Substitutions in a nanobody against general stress protein 26

A tryptophan in a short helix is the landmark of this site on general stress protein 26, from Bacilli. Leucine and phenylalanine lie beside it, with strands and charged side chains nearby. The binder was a 112-residue nanobody, numbered sequentially along its chain. Every structure and binding outcome described here was computed, not measured.

Target sequence: MDALQTAKQILDHSNVGTMATVYKGKPHSRYMTFFHDELTLYTATSKDTDKVDELQNNPYTHILIGYDGDGVGDTYLEILGETTVSDDESMKEKVWNEKLEGWFEGPDDPKLVILKISPQSMRVMNKKGQAPQEVTL

Starting nanobody: EVQLVESGGGLVQAGGSLRLSCVASGIDIEEDIVAWYRQPPGNERDWVATILKDETKYADSVKGRFTVSRDNAKNTLYLQMNSLEPEDTATYYCWDFDVQIWGQGTLVTVSS

Structure prediction before any mutation:
């Protein structure tokens, strides 16, 4: 199976990953839940968070996704991405559900933002017996 | 492993108090939107309270009686429930919006 197919399988089966941002030249990371369209990743959050402020100052992010803690051969994806902070209503409608109403006033609440991560590079990591494999974007 | 684990549920008489805890493992909830929900027996899961940083919001049914808080050093979300009523009987769940995961729940039973 080639690197592109492996990457799509990882994204189809893994929603939770780490997302690194930069603050004053130092890394800051947290777990996020992602959804994807092809190889573009999306996640939702509040614009009132440190991660959004950091990405507005430096849009580059680094993501690790797919590692389940099983060690050798537990294949995962490494992504270097450029992030756009979006309030696009159609994207916000896709992530909306009534469970969010406690904090946001609705899918068009201006505090609800989508982080769109456009991949600049992507590698399949930790495939048994293989070096990291570049994914053709 | 990424998970949320609720505790502190139990049987309490009407008018009593109870404090629930939700311990996060494998994630840091400090800058996440985290919330309490409850599911009364045979009913849908209802929103109770939410916290982001220092801002809190409450459902009208619990406002003034329940307080949500967070201890970042312990990576723990709390729900202080006072003046409990039989209608507060439910399984209480914590939820992290940013990671979109639920805890397994803790049962609170309020007897009249």
């Amino acid at each position: 199976m080639d690197a592109l197919q492996t990457a799509k399988q990882i994204l189809d089966h893994s929603n939770v990953g780490t997302m690194a941002t930069v603050y004053k030249g130092k890394p800051h990371s947290r777990y996020m839940t992602f959804f994807h369209d092809e190889l573009t990743l999306y996640t939702a959050t509040s614009k009132d968070t440190d991660k959004v402020d950091e990405l507005q100052n430096n849009p580059y992010t680094h993501i690790l996704i797919g590692y389940d803690g099983d060690g050798v051969g537990d294949t995962y994806l490494e992504i270097l991405g450029e992030t756009t902070v979006s309030d696009d209503e159609s994207m916000k409608e896709k992530v909306w559900n009534e469970k969010l109403e406690g904090w946001f006033e609705g899918p068009d609440d201006p505090k609800l933002v989508i982080l769109k991560i456009s991949p600049q590079s992507m590698r399949v990591m930790n495939k048994k017996g293989q070096a990291p494999q570049e994914v053709t974007l | 492993e990424v998970q949320l684990v609720e505790s502190g549920g139990g049987l309490v008489q009407a008018g009593g108090s109870l404090r629930l805890s939700c311990v996060a493992s494998g994630i840091d909830i400090e800058e996440d939107i985290v919330a309490w929900y409850r599911q009364p027996p045979g009913n849908e899961r209802d929103w109770v309270a939410t916290i982001l940083k220092d801002e809190t919001k409450y459902a009208d049914s619990v406002k003034g009686r329940f307080t949500v808080s967070r201890d970042n050093a312990k990576n723990t979300l709390y729900l202080q429930m006072n003046s409990l009523e039989p209608e507060d009987t439910a399984t209480y769940y914590c939820w992290d919006f940013d990671v979109q995961i639920w805890g397994q729940g803790t049962l609170v039973t309020v007897s009249s």

Variant 1. Glu31Leu in CDR1 was paired with Lys53Leu in CDR2. Glu31 had formed a salt bridge with target Arg30, while Lys53 had formed one with target Asp50 and bonded to the Asp48 backbone. The model said the pair greatly weakened the interface. No reliable placement emerged, perhaps because leucines could not satisfy this charged patch.

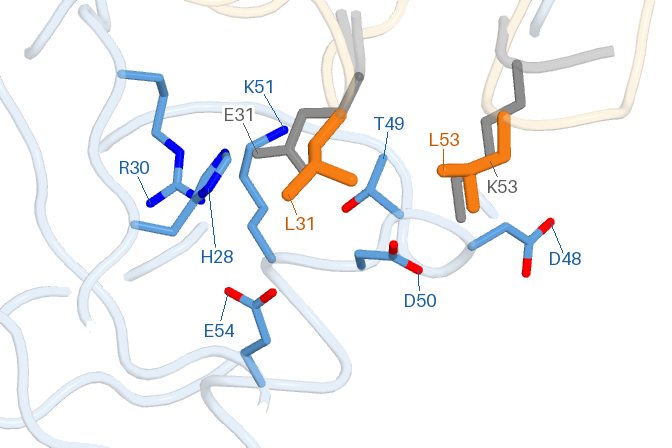
Glu31Leu and Lys53Leu near target Arg30, Asp48, Asp50 and Lys51, with old side chains gray, new ones orange and target residues blue. Each close-up shows one of several predicted models, with close polar atoms joined by dashes; some don't hold up in repeat predictions, and the text doesn't count them.

Variant 2. Asp98Ser changed a CDR3 residue that touched target Met32, hydrogen-bonded to Thr45 and the Thr33 backbone, and formed a salt bridge with Lys51. It was predicted to be roughly binding-neutral and was not kept. Serine retained only bonds to target Thr33, suggesting that the charge was dispensable.

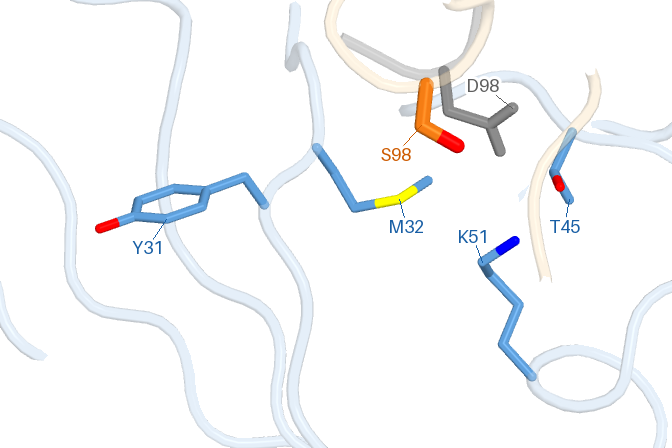
Asp98Ser beside target Met32, Thr45 and Lys51.

Variant 3. Ile33Leu altered a CDR1 side chain resting against target Trp103 and Phe104. Predicted binding was essentially unchanged from the running best, and isoleucine stayed. Leucine met the same two rings, as might be expected of an equally large hydrophobic residue.

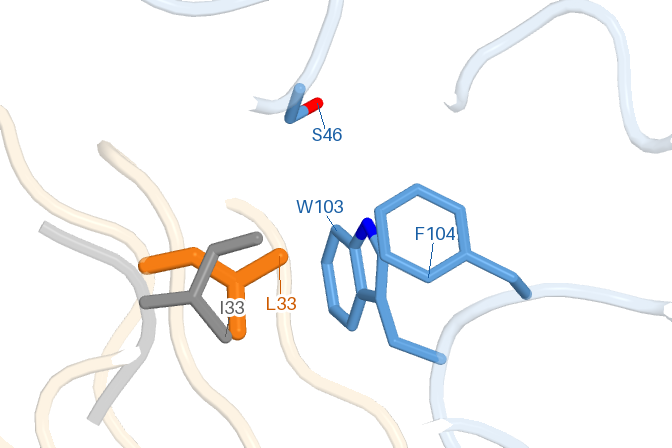
Ile33Leu beside target Trp103 and Phe104.

Variant 4. Asp98Val returned to the aspartate that bonded to target Thr33, Thr45 and Lys51. The computed effect was unfavorable for binding, and the binder's position became uncertain. Since serine had been tolerated, the likely problem was valine's branched, nonpolar shape rather than the missing charge.

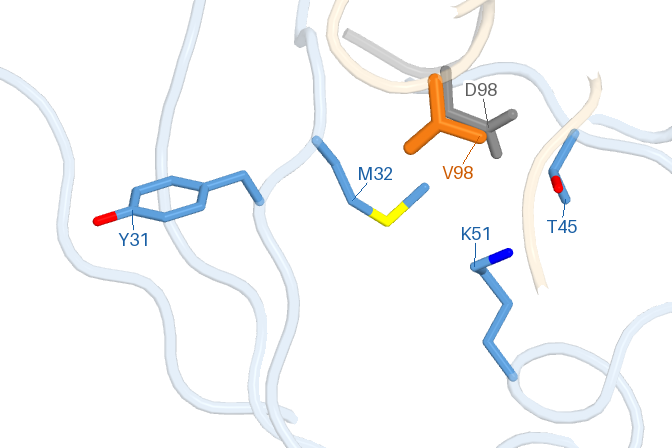
Asp98Val beside target Met32, Thr45 and Lys51.

Variant 5. Ile33Ser was combined with Glu55Tyr in CDR2. Both original residues had touched target Trp103, with Ile33 also reaching Phe104 and Glu55 lying near the like-charged Asp48. When introduced together, they severely impaired predicted binding and left no trustworthy arrangement. Serine may have stripped hydrophobic cover from the rings, although tyrosine could equally have been responsible.

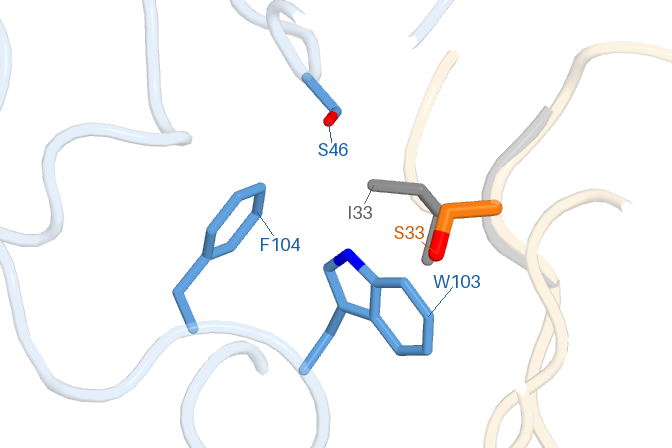
Ile33Ser near target Trp103 and Phe104, with the variant laid onto the earlier design's pose.

Variant 6. Glu55Met and Lys57Val replaced two CDR2 residues lying against target Trp103, whose backbone also accepted a hydrogen bond from Lys57. Bearing both, the binder was predicted to bind far less strongly and could not be placed reliably. Valine could not supply lysine's bond, a possible cause that was not isolated.

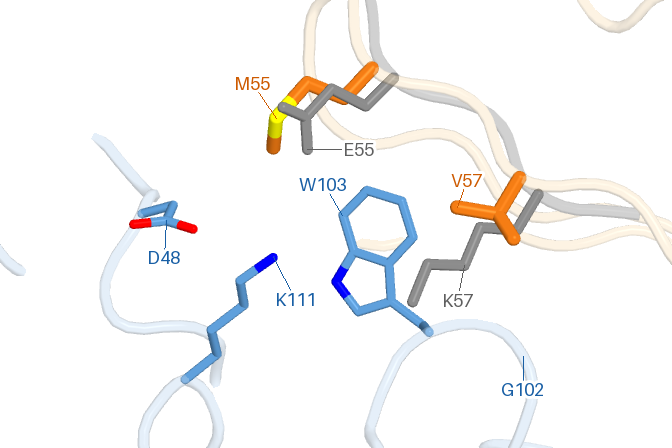
Glu55Met and Lys57Val near target Asp48, Trp103 and Lys111.

Variant 7. Phe97Asn accompanied Asp98Ser in CDR3. Phe97 had contacted target Ala44, Thr45, Leu100 and Phe104, and Asp98 had bonded to target Thr33, Thr45 and Lys51. The model left the interface about as strong as before, and neither substitution was kept. The new asparagine only grazed target Ala44 and Leu100, while serine held on to Thr33. The contacts did not explain why losing the ring cost so little.

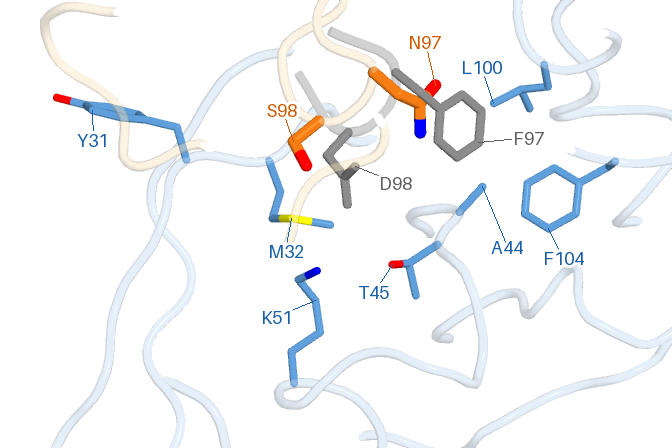
Phe97Asn and Asp98Ser near target Ala44, Thr45, Lys51, Leu100 and Phe104.

Variant 8. Asp32Tyr in CDR1 was paired with Glu55Tyr. Asp32 had only brushed target Lys51, while Glu55 had rested on target Trp103. The pair was a large predicted loss for binding, with no dependable complex. Every variant replacing Glu55 had now fared badly, but each carried a second substitution, so the blame remained uncertain.

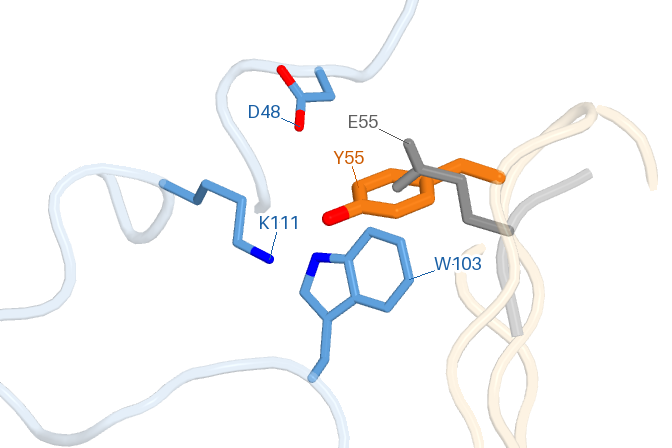
Glu55Tyr near target Asp48, Trp103 and Lys111.

Variant 9. Thr50Ser in CDR2 and Val99Ala in CDR3 shortened two side chains. Thr50 had touched target Trp103, while Val99 had touched target Val16 and Tyr31 and bonded through its backbone to Thr33. Predicted binding improved, making this variant the running best. Serine kept the tryptophan contact, alanine met its neighbors only lightly, and binder Asp98 gained a backbone bond to target Thr33. Less bulk may have eased the fit, though neither substitution could be credited separately.

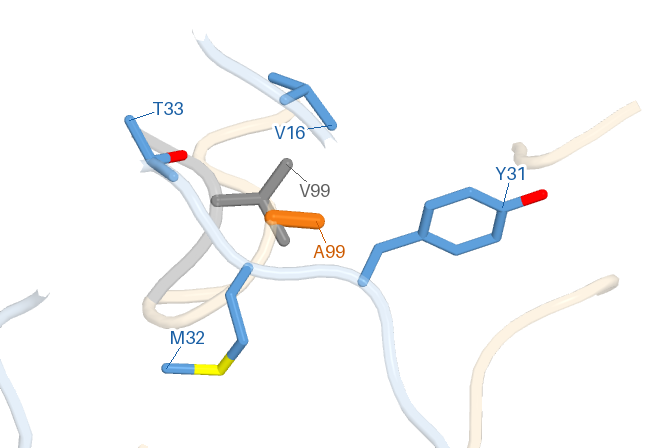
Val99Ala beside target Val16, Tyr31 and Thr33.

Variant 10. Ile33Met revisited the side chain lying against target Trp103 and Phe104. The computed effect was strongly favorable for binding, and methionine joined the running best. It contacted target Leu100 and Trp103, while binder Glu31 gained hydrogen bonds to target Asp50 and Lys51, and binder Tyr37 and Lys53 each lost one to the target backbone. As leucine had made no difference, methionine's unbranched, flexible reach probably mattered more than hydrophobicity alone.

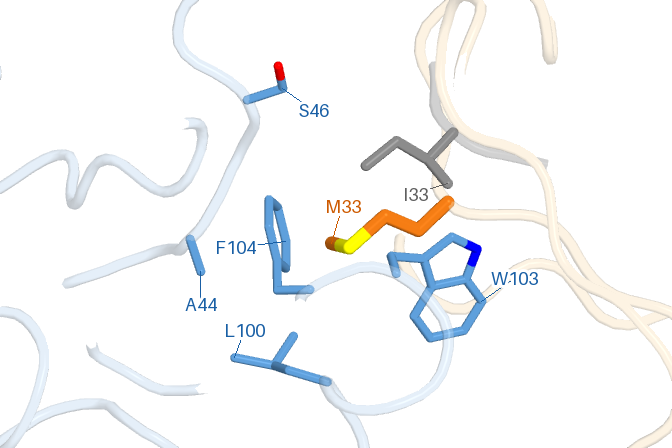
Ile33Met beside target Leu100, Trp103 and Phe104.

Variant 11. Glu31Tyr and Val34Phe placed two rings in CDR1. Glu31 had by now engaged target Thr49, Asp50 and Lys51, and the Val34 backbone had bonded to target Trp103. When introduced, the pair sharply impaired modelled binding, leaving the placement unresolved. Tyrosine may have disrupted the polar contacts, or phenylalanine may have crowded the nanobody's core.

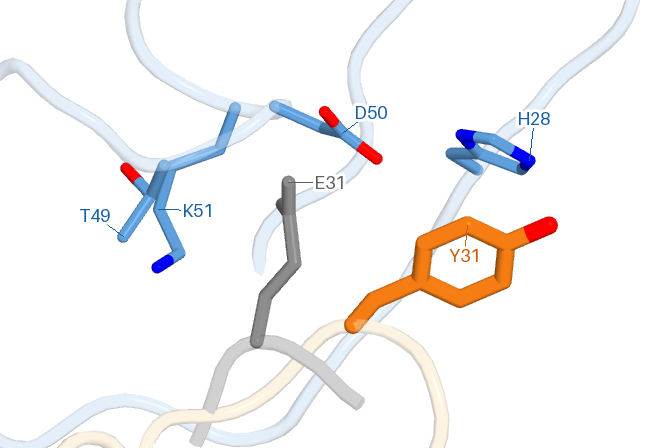
Glu31Tyr near target Thr49, Asp50 and Lys51.

Variant 12. Val34Ser was combined with Lys57Met. Val34 had made its backbone bond to target Trp103, while Lys57 had touched that residue, bonded to the target Glu101 and Phe104 backbones, and formed a salt bridge with Glu105. With both substitutions, the binder was expected to bind much less strongly, and no credible complex formed. As in variant 6, losing lysine's amino group was a plausible but unisolated cause.

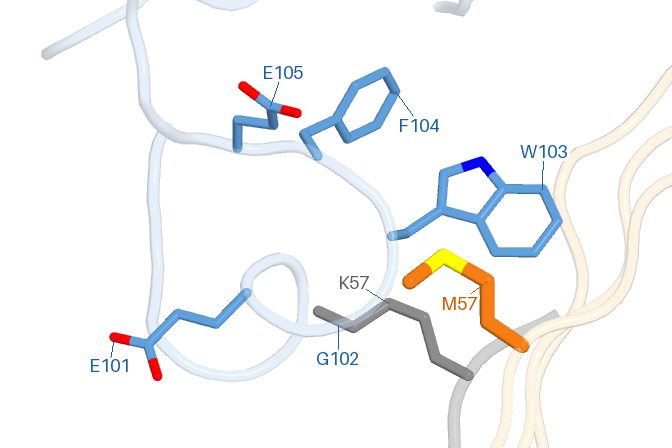
Lys57Met near target Glu101, Trp103, Phe104 and Glu105.

Variant 13. Asp54Gly in CDR2 accompanied Phe97Tyr. Asp54 had no lasting target contact, whereas Phe97 now lay against target Thr33, Lys99, Leu100 and Trp103. The model said the pair strengthened the interface, and both entered the running best. Tyrosine kept most of those contacts and added a hydrogen bond to target Asn97. Its hydroxyl was the likelier contributor, although glycine, still out of contact, could have helped the loop turn.

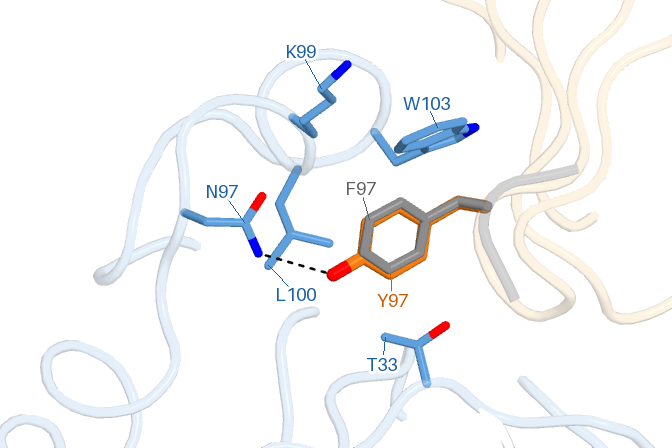
Phe97Tyr among target Thr33, Asn97, Lys99, Leu100 and Trp103.

Variant 14. Ile29Leu changed a CDR1 residue with no persistent target contact. It was computed to be about binding-neutral and was not retained. Leucine also stayed clear of the target, which probably explained the indifference.

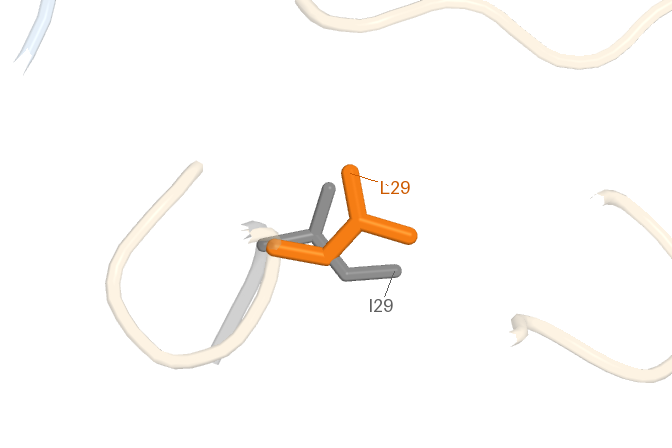
Ile29Leu, with no target residue close enough to be drawn.

Variant 15. Ile27Leu in CDR1 was paired with Ser50Gly. Ile27 had rested against target Tyr31, while Ser50 had touched target Gly102 and Trp103 and bonded to the Gly102 backbone. Predicted binding fell far below the running best. Both replacements only skimmed their aromatic partners, the Gly102 bond vanished, and binder Glu31 lost its hydrogen bonds to target Asp50 and Lys51. Position 50 may have needed a hydroxyl, though leucine could have shared the blame.

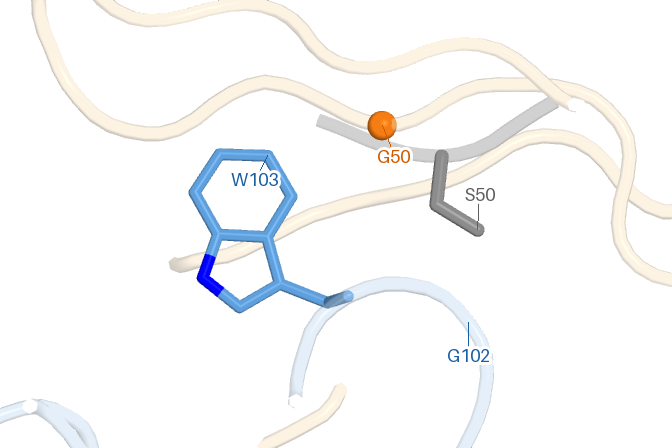
Ser50Gly beside target Gly102 and Trp103.

Variant 16. Tyr97Leu was combined with Ala99Val. Tyr97 had bonded to target Thr33 and Asn97 and touched Lys99, Leu100 and Trp103, while Ala99 had touched target Tyr31. The predicted effect was strongly unfavorable for binding. The binder shifted, with leucine moving to target Thr45 and Phe104 and valine meeting Tyr31, Met32 and Thr33. Losing tyrosine's hydrogen bonds, restoring bulk at position 99, or both may have unseated it.

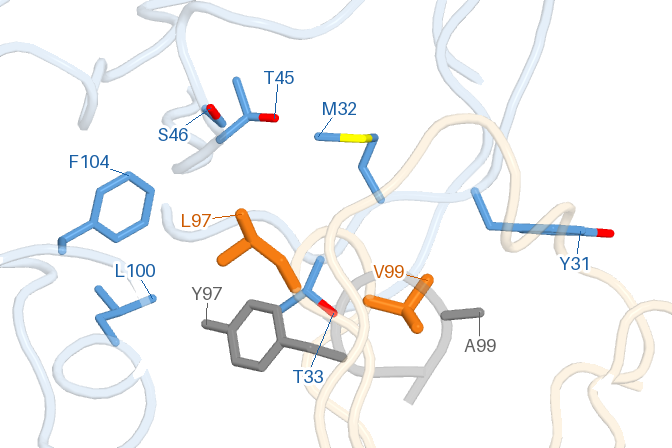
Tyr97Leu and Ala99Val near target Tyr31, Thr33, Thr45, Leu100 and Phe104.

The best design overall was variant 13, carrying Ile33Met, Thr50Ser, Asp54Gly, Phe97Tyr and Val99Ala. Its interface was confidently modelled, and its predicted binding far exceeded that of the starting nanobody.

Final nanobody: EVQLVESGGGLVQAGGSLRLSCVASGIDIEEDMVAWYRQPPGNERDWVASILKGETKYADSVKGRFTVSRDNAKNTLYLQMNSLEPEDTATYYCWDYDAQIWGQGTLVTVSS

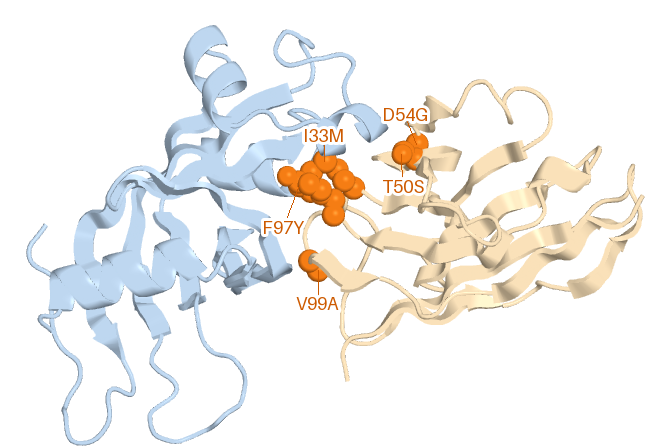
The final complex, with the target pale blue, the binder pale orange and side chains differing from the start as orange spheres.

The predictions favored a binder that enclosed target Trp103. The clearest preference was for flexible, hydrophobic methionine at binder position 33, which in the final complex reached target Leu100, Trp103 and Phe104. Paired substitutions also supported tyrosine at 97 to bond with target Asn97, serine at 50 to bond with target Gly102, and a small residue at 99 beside target Tyr31. Binder position 98 bonded to target Thr33 through its backbone and, in the starting design, accepted aspartate or serine but not valine.

Around this center, the predictions favored keeping binder Glu31 by target Asp50 and Lys51, Lys53 by target Thr49, Glu55 by target Lys111, and Lys57 by target Glu105. Hydrophobic or aromatic replacements at those positions, changes to binder Val34, and glycine at 50 appeared best avoided, although each was tested only alongside another substitution.